Side-chain changes in a minibinder against a SAM-dependent methyltransferase

The target was a SAM-dependent methyltransferase from Bacillaceae.

Target sequence: MAGDRFDPNEAARLLDPERKKLVDADWVAEKLGIEGKMNVIDLGAGNGYFTLPIAARTKGDVYAVDVEPEMLGMLSARVEEAGFEHVGYIQSDLEDVSLGDNVAERAVIAFVIHEVGDRVKAFKEMKRMLTKGGRGAVVEWARVDNPHAGPPQHERLAPDDVTADMKKAGLAVDEVVHHSEVYTIFFHIPV

Starting binder sequence: MDEPLKELEKLVKEYVESESSERKKKLSFEIDAVRRANGIKLEAVNLFFRKYEAEYKERKKKQ

Co-folded model of the target and the binder:
């Protein structure tokens, strides 16, 4: 209702409409075929833009990984308000995640790989945690003229550089989808 | 059922109270492994986590 006190979840919803114009989290989850009791990892979960649509699509475990404990705190409040009970919060560096081998069938890493020091090492961690034949998505800022959101141009990664690092880590790249200001790379773990 | 929950609670408490990143990594892995091995839902881990985070913050205020 108009005039209600502004709460943190309302701020995240305002940010969500802008991010939805960049990439639709429901589309990514659907493209990955997230369903049933699949376990899913959201690497660099932030405020839960991907975590929440993922949790709505699977009854399996959803692991939200972020290095920042404050981000995980905000996320857990949003997840609790949404009524989900199957989300776990893992405080970890993406180059060394505190989860075991082969724990998930799907993974998403969105808008964080450009901040990672060793991208090949981070992708090797994704491979380790995913089951054989598992699938995932890397979402990143595109190098475009006059960007309206995201990091400065020099912090943005060309898709070819990212796919090269993914291949070095042993991921099989399936598709690169370009949106106006972002791109999404779909991949699988070779059997 | 009491024993696996007590073990999990102890691990979560140790996680919250640890200031060592290496210790936290080991505990985080162990918490998930113990939970899954005993069919314990993530909700229980989250409840323990919130309990001991509140206690830790209160203890830090008195220091």
């Amino acid at each position: 209702m108009a005039g209600d006190r502004f709460d943190p979840n309302e701020a995240a919803r305002l940010l969500d409409p802008e991010r939805k114009k960049l990439v639709d989290a429901d589309w990514v989850a659907e493209k990955l075929g997230i369903e049933g009791k699949m376990n899913v990892i959201d690497l660099g979960a932030g405020n839960g833009y991907f975590t929440l649509p993922i949790a709505a699509r699977t009854k399996g475990d959803v692991y939200a990984v972020d290095v920042e404990p404050e981000m995980l705190g905000m996320l857990s409040a949003r997840v609790e308000e949404a009524g989900f009970e199957h989300v776990g919060y893992i405080q970890s560096d993406l180059e060394d995640v505190s989860l075991g081998d082969n724990v998930a069938e799907r993974a998403v890493i969105a808008f964080v790989i450009h901040e990672v020091g060793d991208r090949v090492k981070a992708f090797k961690e994704m491979k380790r945690m995913l089951t054989k034949g598992g699938r995932g998505a890397v979402v990143e800022w595109a190098r475009v003229d006059n960007p309206h959101a995201g990091p400065p141009q020099h912090e943005r990664l060309a898709p070819d550089d990212v796919t090269a690092d993914m291949k070095k880590a042993g991921l099989a790249v399936d598709e690169v989808v370009h949106h106006s200001e972002v791109y999404t790379i779909f991949f699988h773990i070779p059997v | 059922m009491d024993e696996p929950l007590k073990e999990l609670e102890k691990l979560v408490k140790e996680y919250v109270e640890s200031e060592s990143s290496e210790r936290k990594k080991k505990l985080s892995f162990e918490i998930d492994a113990v939970r899954r091995a005993n069919g314990i839902k993530l909700e229980a881990v989250n409840l323990f986590f919130r309990k001991y985070e509140a206690e830790y913050k209160e203890r830090k205020k008195k220091q």

All structures and changes in binding described here were predicted by computation, and none was measured.

1. The first step put valine in place of the binder's Asp32, in helix 2, which had hydrogen-bonded to target Tyr63 and rested against Tyr63 and Leu99. Much tighter binding was computed for this change, and the variant became the running best. Val32 only grazed target Tyr63 and Val103, but the binder shifted, gaining hydrogen bonds from its Tyr15 to the Ser98 backbone and from its Ser21 to Asp96, while its Phe29 left Leu99 and its Arg35 lost a bond to Tyr63. Removing a charge from a largely nonpolar patch probably allowed a better seating.

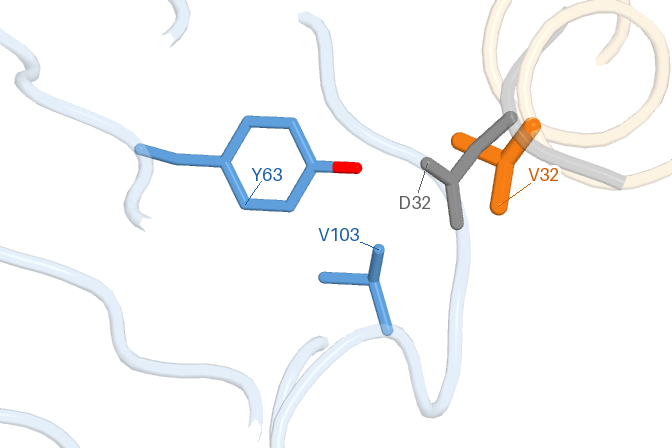
Valine (orange) in place of Asp32 (gray), with target Tyr63 and Val103 (blue) and the old binder laid onto the new pose. Only one of the repeated predictions is pictured each time, with dashes for its possible hydrogen bonds; only those that persist from model to model count as bonds in the text.

2. Leucine was tried in place of Ser21, the helix 2 residue hydrogen-bonded to target Asp96. The prediction was that binding fell sharply, and serine stayed. Leu21 lay against target Asp96 and Ser98, but the hydrogen bond was gone, as was the salt bridge from binder Lys25 to Asp96. A bulky nonpolar group seemed to deprive that carboxylate of its polar partners.

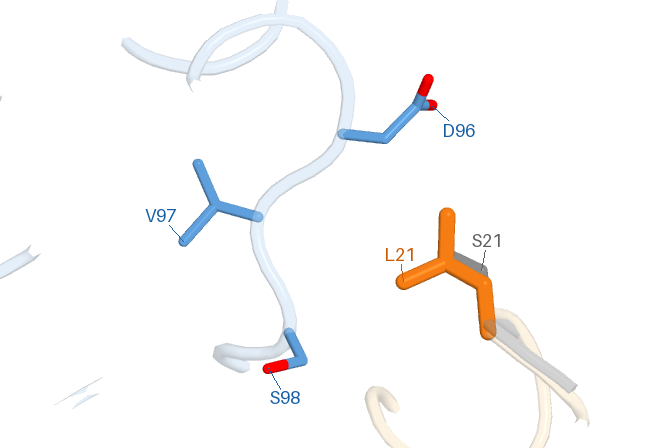
Leucine in place of Ser21, with target Asp96, Val97 and Ser98.

3. Tyrosine was put in place of Phe29, in helix 2, which only brushed target Gly100 and Asp101. In the model this rendered the binder neither more nor less potent at binding, and it was not kept. Tyr29 made the same faint contacts, suggesting that the added hydroxyl found no useful partner.

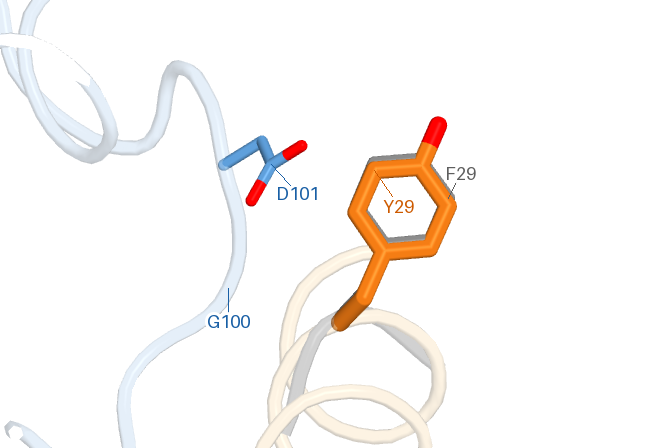
Tyrosine in place of Phe29, with target Gly100 and Asp101.

4. This step combined aspartate in place of Tyr15, in helix 1, with phenylalanine in place of Ser28, in helix 2. Tyr15 had leaned on target Ser98 and bonded to its backbone, while Ser28 had touched Leu99 and bonded to the Gly100 backbone. Versus the running best, the variant was predicted to bind far worse, and both changes were dropped. Asp15 made no lasting contact, and Phe28 pressed against target Tyr63, Leu99, Gly100 and Val103, while binder Arg36 lost its bonds to Tyr63 and Val103. Lost hydrogen bonds, the new charge or crowding by the ring could each have contributed.

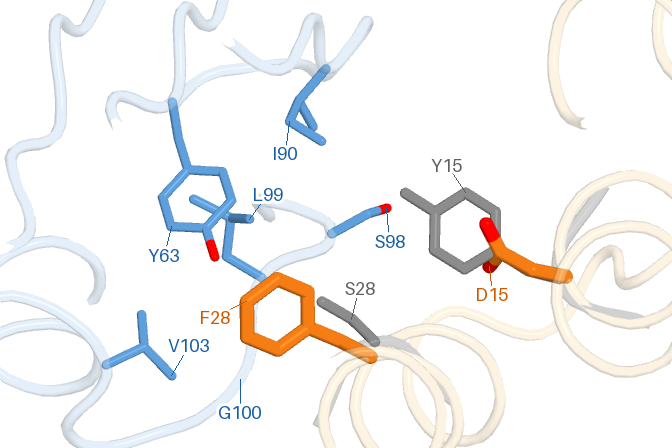
Aspartate in place of Tyr15 and phenylalanine in place of Ser28, with target Tyr63, Ser98, Leu99, Gly100 and Val103.

5. Asparagine went in place of Arg36, in helix 2, which had formed a salt bridge with target Asp61 and hydrogen bonds to Asn39, Tyr63 and the Val103 backbone. Bearing this change, the binder was expected to bind much less strongly, so arginine remained. Asn36 had no stable contact with the target, probably because it was too short to reach those polar groups.

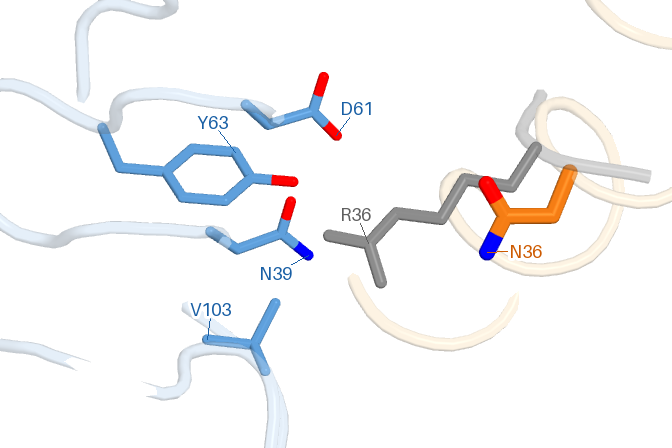
Asparagine in place of Arg36, with target Asn39, Asp61, Tyr63 and Val103.

6. Serine in place of Asp2, a loop residue with no persistent target contact, was paired with aspartate in place of Phe29, which had skimmed target Gly100 and Asp101. Relative to the running best, the pair made a better predicted binder, and both were carried forward. Ser2 remained unengaged and Asp29 only grazed target Gly100 and Val103. Binder Lys25 newly settled against Ser98 and Leu99, although binder Ser28 and Arg36 lost some contacts. A polar residue may have suited the marginal position 29, but neither change was tested alone.

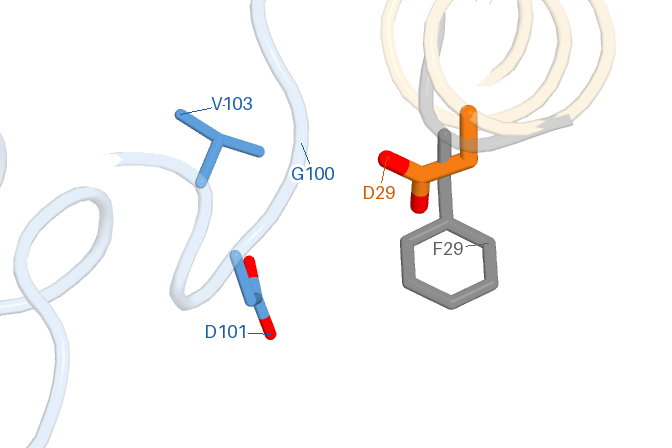
Aspartate in place of Phe29, with target Gly100, Asp101 and Val103.

7. Isoleucine in place of Arg35, in helix 2, came with aspartate in place of Glu43, in helix 3. Arg35 had formed a salt bridge with target Asp61, and Glu43 had lain against Glu85, the two sharing a backbone hydrogen bond. Far weaker binding was computed for the pair, and it was set aside. The variant could not be placed reliably on the target, so no contacts were available to apportion the loss.

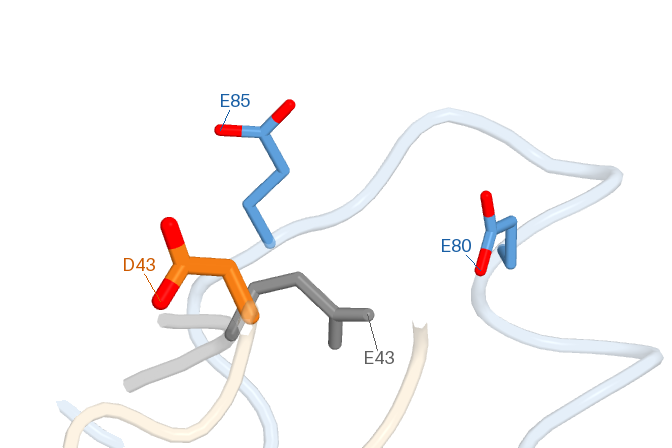
Aspartate in place of Glu43, with target Glu80 and Glu85.

8. Glutamate in place of Arg35 reversed the charge facing target Asp61. The prediction was that binding stayed about flat, and the running best was retained. Glu35 sat near the like-charged Asp61, while binder Ser28, Val32 and Arg36 gained contacts with target Leu99, Val103 and Tyr63, respectively. The salt bridge thus appeared dispensable, perhaps because these gains offset its loss.

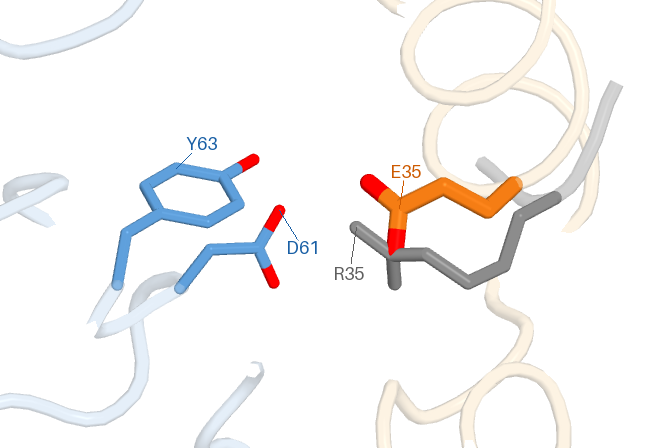
Glutamate in place of Arg35, with target Asp61 and Tyr63.

9. Helix 2 received arginine in place of Lys25 and leucine in place of Asp29. Lys25 had formed salt bridges with target Asp96 and Glu125 and lain along Ser98, Leu99 and the like-charged Arg128, whereas Asp29 had scarcely reached Gly100 and Val103. Together the changes rendered the binder less potent in predicted binding, and neither was kept. Arg25 preserved the lysine's contacts and added a hydrogen bond to the target's Val97 backbone, and Leu29 rested on Gly100. These added contacts did not explain the decline.

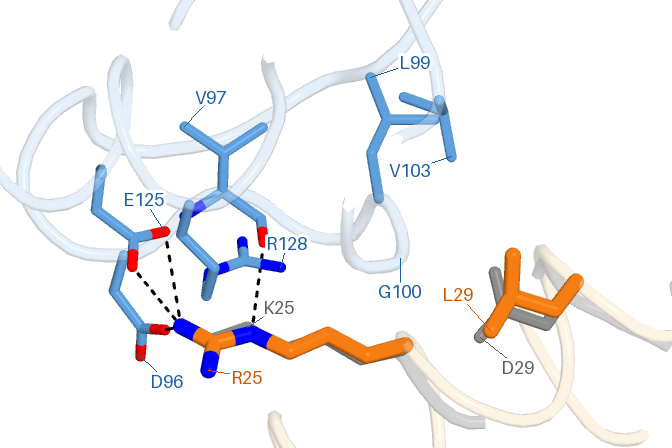
Arginine in place of Lys25 and leucine in place of Asp29, with target Asp96, Val97, Gly100, Glu125 and Arg128.

10. Proline was put in place of Leu47, a helix 3 residue with no regular target contact. Versus the running best, the variant was predicted to bind better, and it became the new running best. Pro47 likewise stayed clear of the target, so the contacts offered no explanation. Proline usually disrupts helices, and a local change in shape was conceivable but not established.

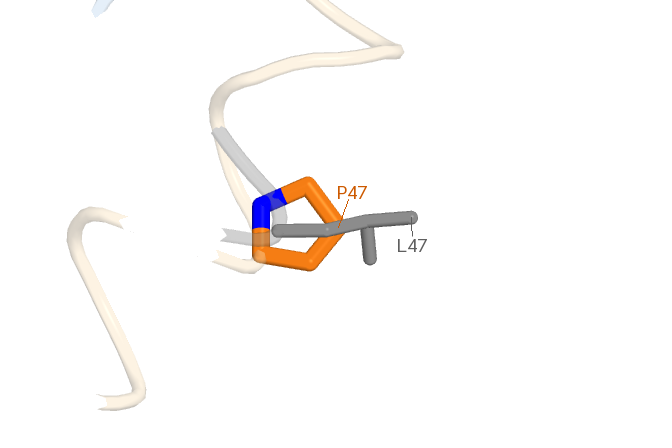
Proline in place of Leu47, with no target residue near enough to be drawn.

11. Tyrosine was tried in place of Lys25, the helix 2 partner of target Asp96 and Glu125. Bearing this change, the binder was modelled as binding far less strongly, and lysine stayed. No dependable arrangement of the complex emerged. A neutral, rigid ring presumably could not replace a flexible cation between two carboxylates.

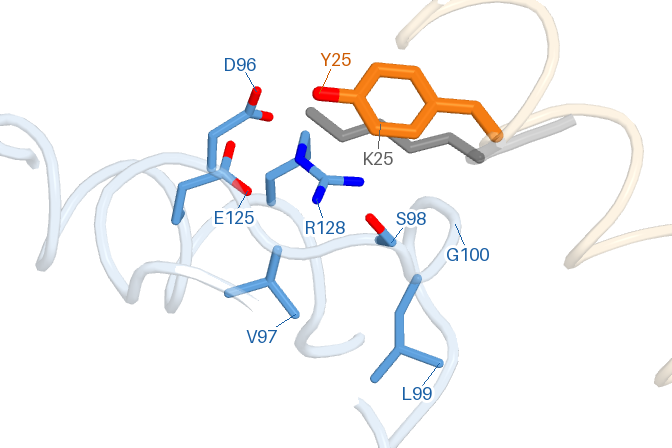
Tyrosine in place of Lys25, laid onto the earlier design's pose, with target Asp96, Ser98, Leu99, Glu125 and Arg128.

12. Arginine in place of Lys25 was then examined alone, at the same site between target Asp96 and Glu125. Relative to the running best, it made a roughly equivalent predicted binder and was not adopted. Arg25 kept both salt bridges and again bonded to the target's Val97 backbone, suggesting that either long cation served. This pointed to Leu29 as the likelier liability in step 9, although that binder had lacked Pro47.

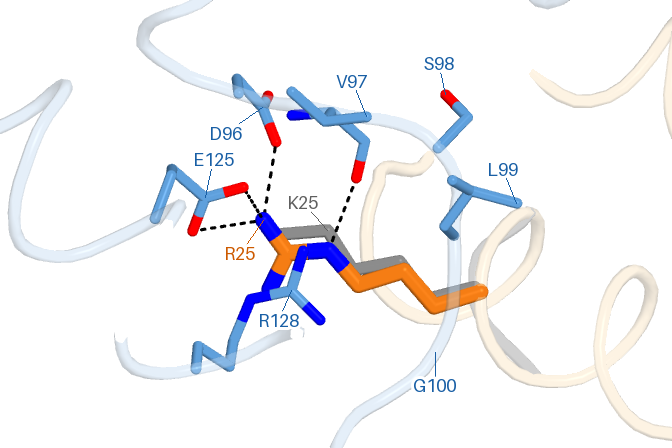
Arginine in place of Lys25, with target Asp96, Val97, Glu125 and Arg128.

13. Leucine went in place of Tyr15, which had reached from helix 1 to lie on target Ser98 and bond to its backbone. Essentially unaltered binding was computed, and tyrosine was retained. Leu15 had no sustained target contact, while binder Ser28 gained contact with Leu99 and binder Leu42 with Tyr63. The tyrosine's contacts therefore seemed optional, and their loss alone was unlikely to account for step 4.

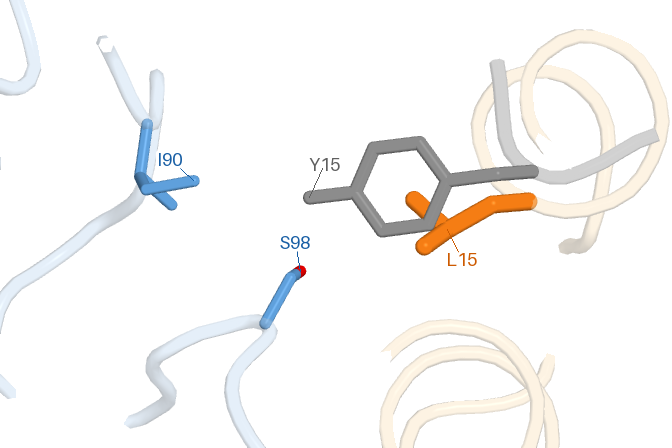
Leucine in place of Tyr15, with target Ile90 and Ser98.

14. Tyrosine was put in place of Arg36, in helix 2, which by then hydrogen-bonded to target Asn39 and paired with Asp61. Predicted binding stayed about level, and the running best stood. Tyr36 hydrogen-bonded to both residues and lay against Asp61. Set beside the asparagine variant, this suggested that reach and hydrogen bonding mattered more here than charge.

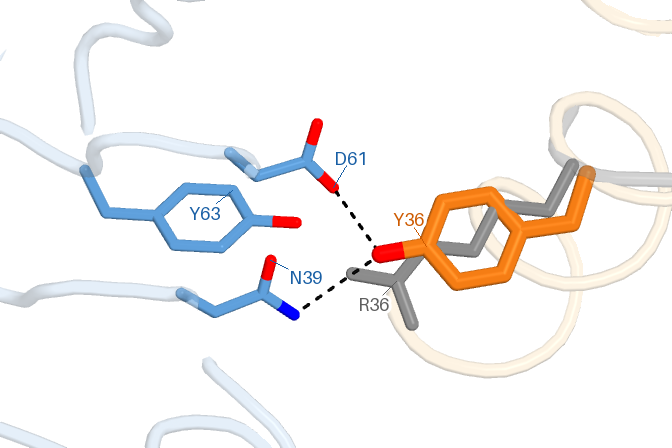
Tyrosine in place of Arg36, with target Asn39, Asp61 and Tyr63.

15. Leucine was tried in place of Arg35, the other helix 2 partner of target Asp61. By prediction, this rendered the binder much less potent at binding, and it was discarded. Leu35 made no lasting contact, and neighbouring Arg36 lost its hydrogen bond to target Asn39. Since glutamate had been tolerated, the likelier cause was loss of polarity rather than of positive charge, a reading also consistent with the isoleucine variant of step 7.

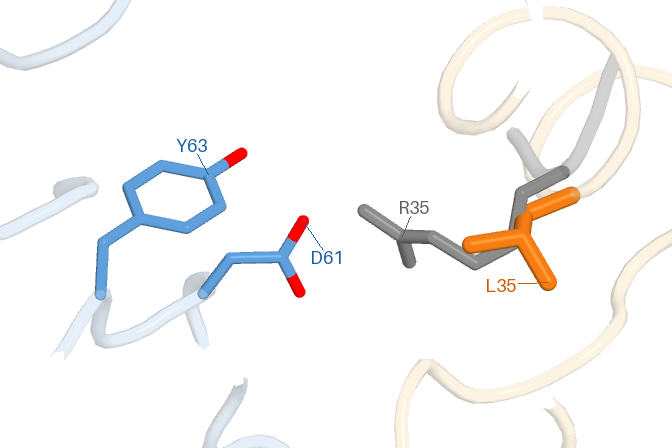
Leucine in place of Arg35, with target Asp61 and Tyr63.

The best design overall was that of step 10, predicted to bind far better than the start, with a confidently modelled interface. It carried serine in place of Asp2, aspartate in place of Phe29, valine in place of Asp32 and proline in place of Leu47.

Final binder sequence: MSEPLKELEKLVKEYVESESSERKKKLSDEIVAVRRANGIKLEAVNPFFRKYEAEYKERKKKQ

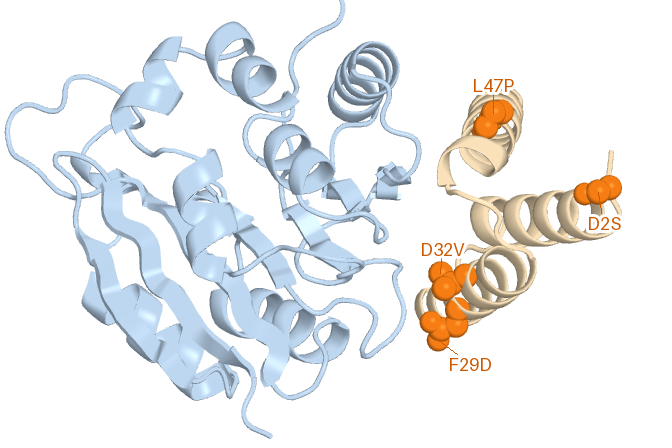
The whole final complex, with the target pale blue, the binder pale orange and the side chains that differ from the start as orange spheres.

The predictions favored a largely polar interface centred on binder helix 2. At one end, they favored a small hydrogen-bonding residue at position 21, facing target Asp96, and lysine or arginine at 25, between Asp96 and Glu125. At the other, near target Asp61 and Asn39, they favored a charged residue of either sign at 35 and a long hydrogen-bonding side chain, arginine or tyrosine, at 36. Between these sites, valine was strongly preferred to aspartate at 32. Pro47 and the pairing of Ser2 with Asp29 were favored for less certain reasons, and position 15 accepted leucine as well as tyrosine.

Further contacts in the final model were never tested singly. Binder Lys24 touched target Ser98, Lys41 and Glu43 engaged Glu85, Leu42 lay on Asp61 and His86 to Gly88, Asn46 bonded to the Val87 backbone, and Arg50 paired with Glu80.

The predictions disfavored leucine at binder position 21 or 35, tyrosine at 25 and the short asparagine at 36. They also disfavored Asp15 with Phe28, Ile35 with Asp43, and probably leucine at 29. Extra nonpolar contact was no guarantee of better predicted binding, particularly where it came at the cost of polar partners for the target.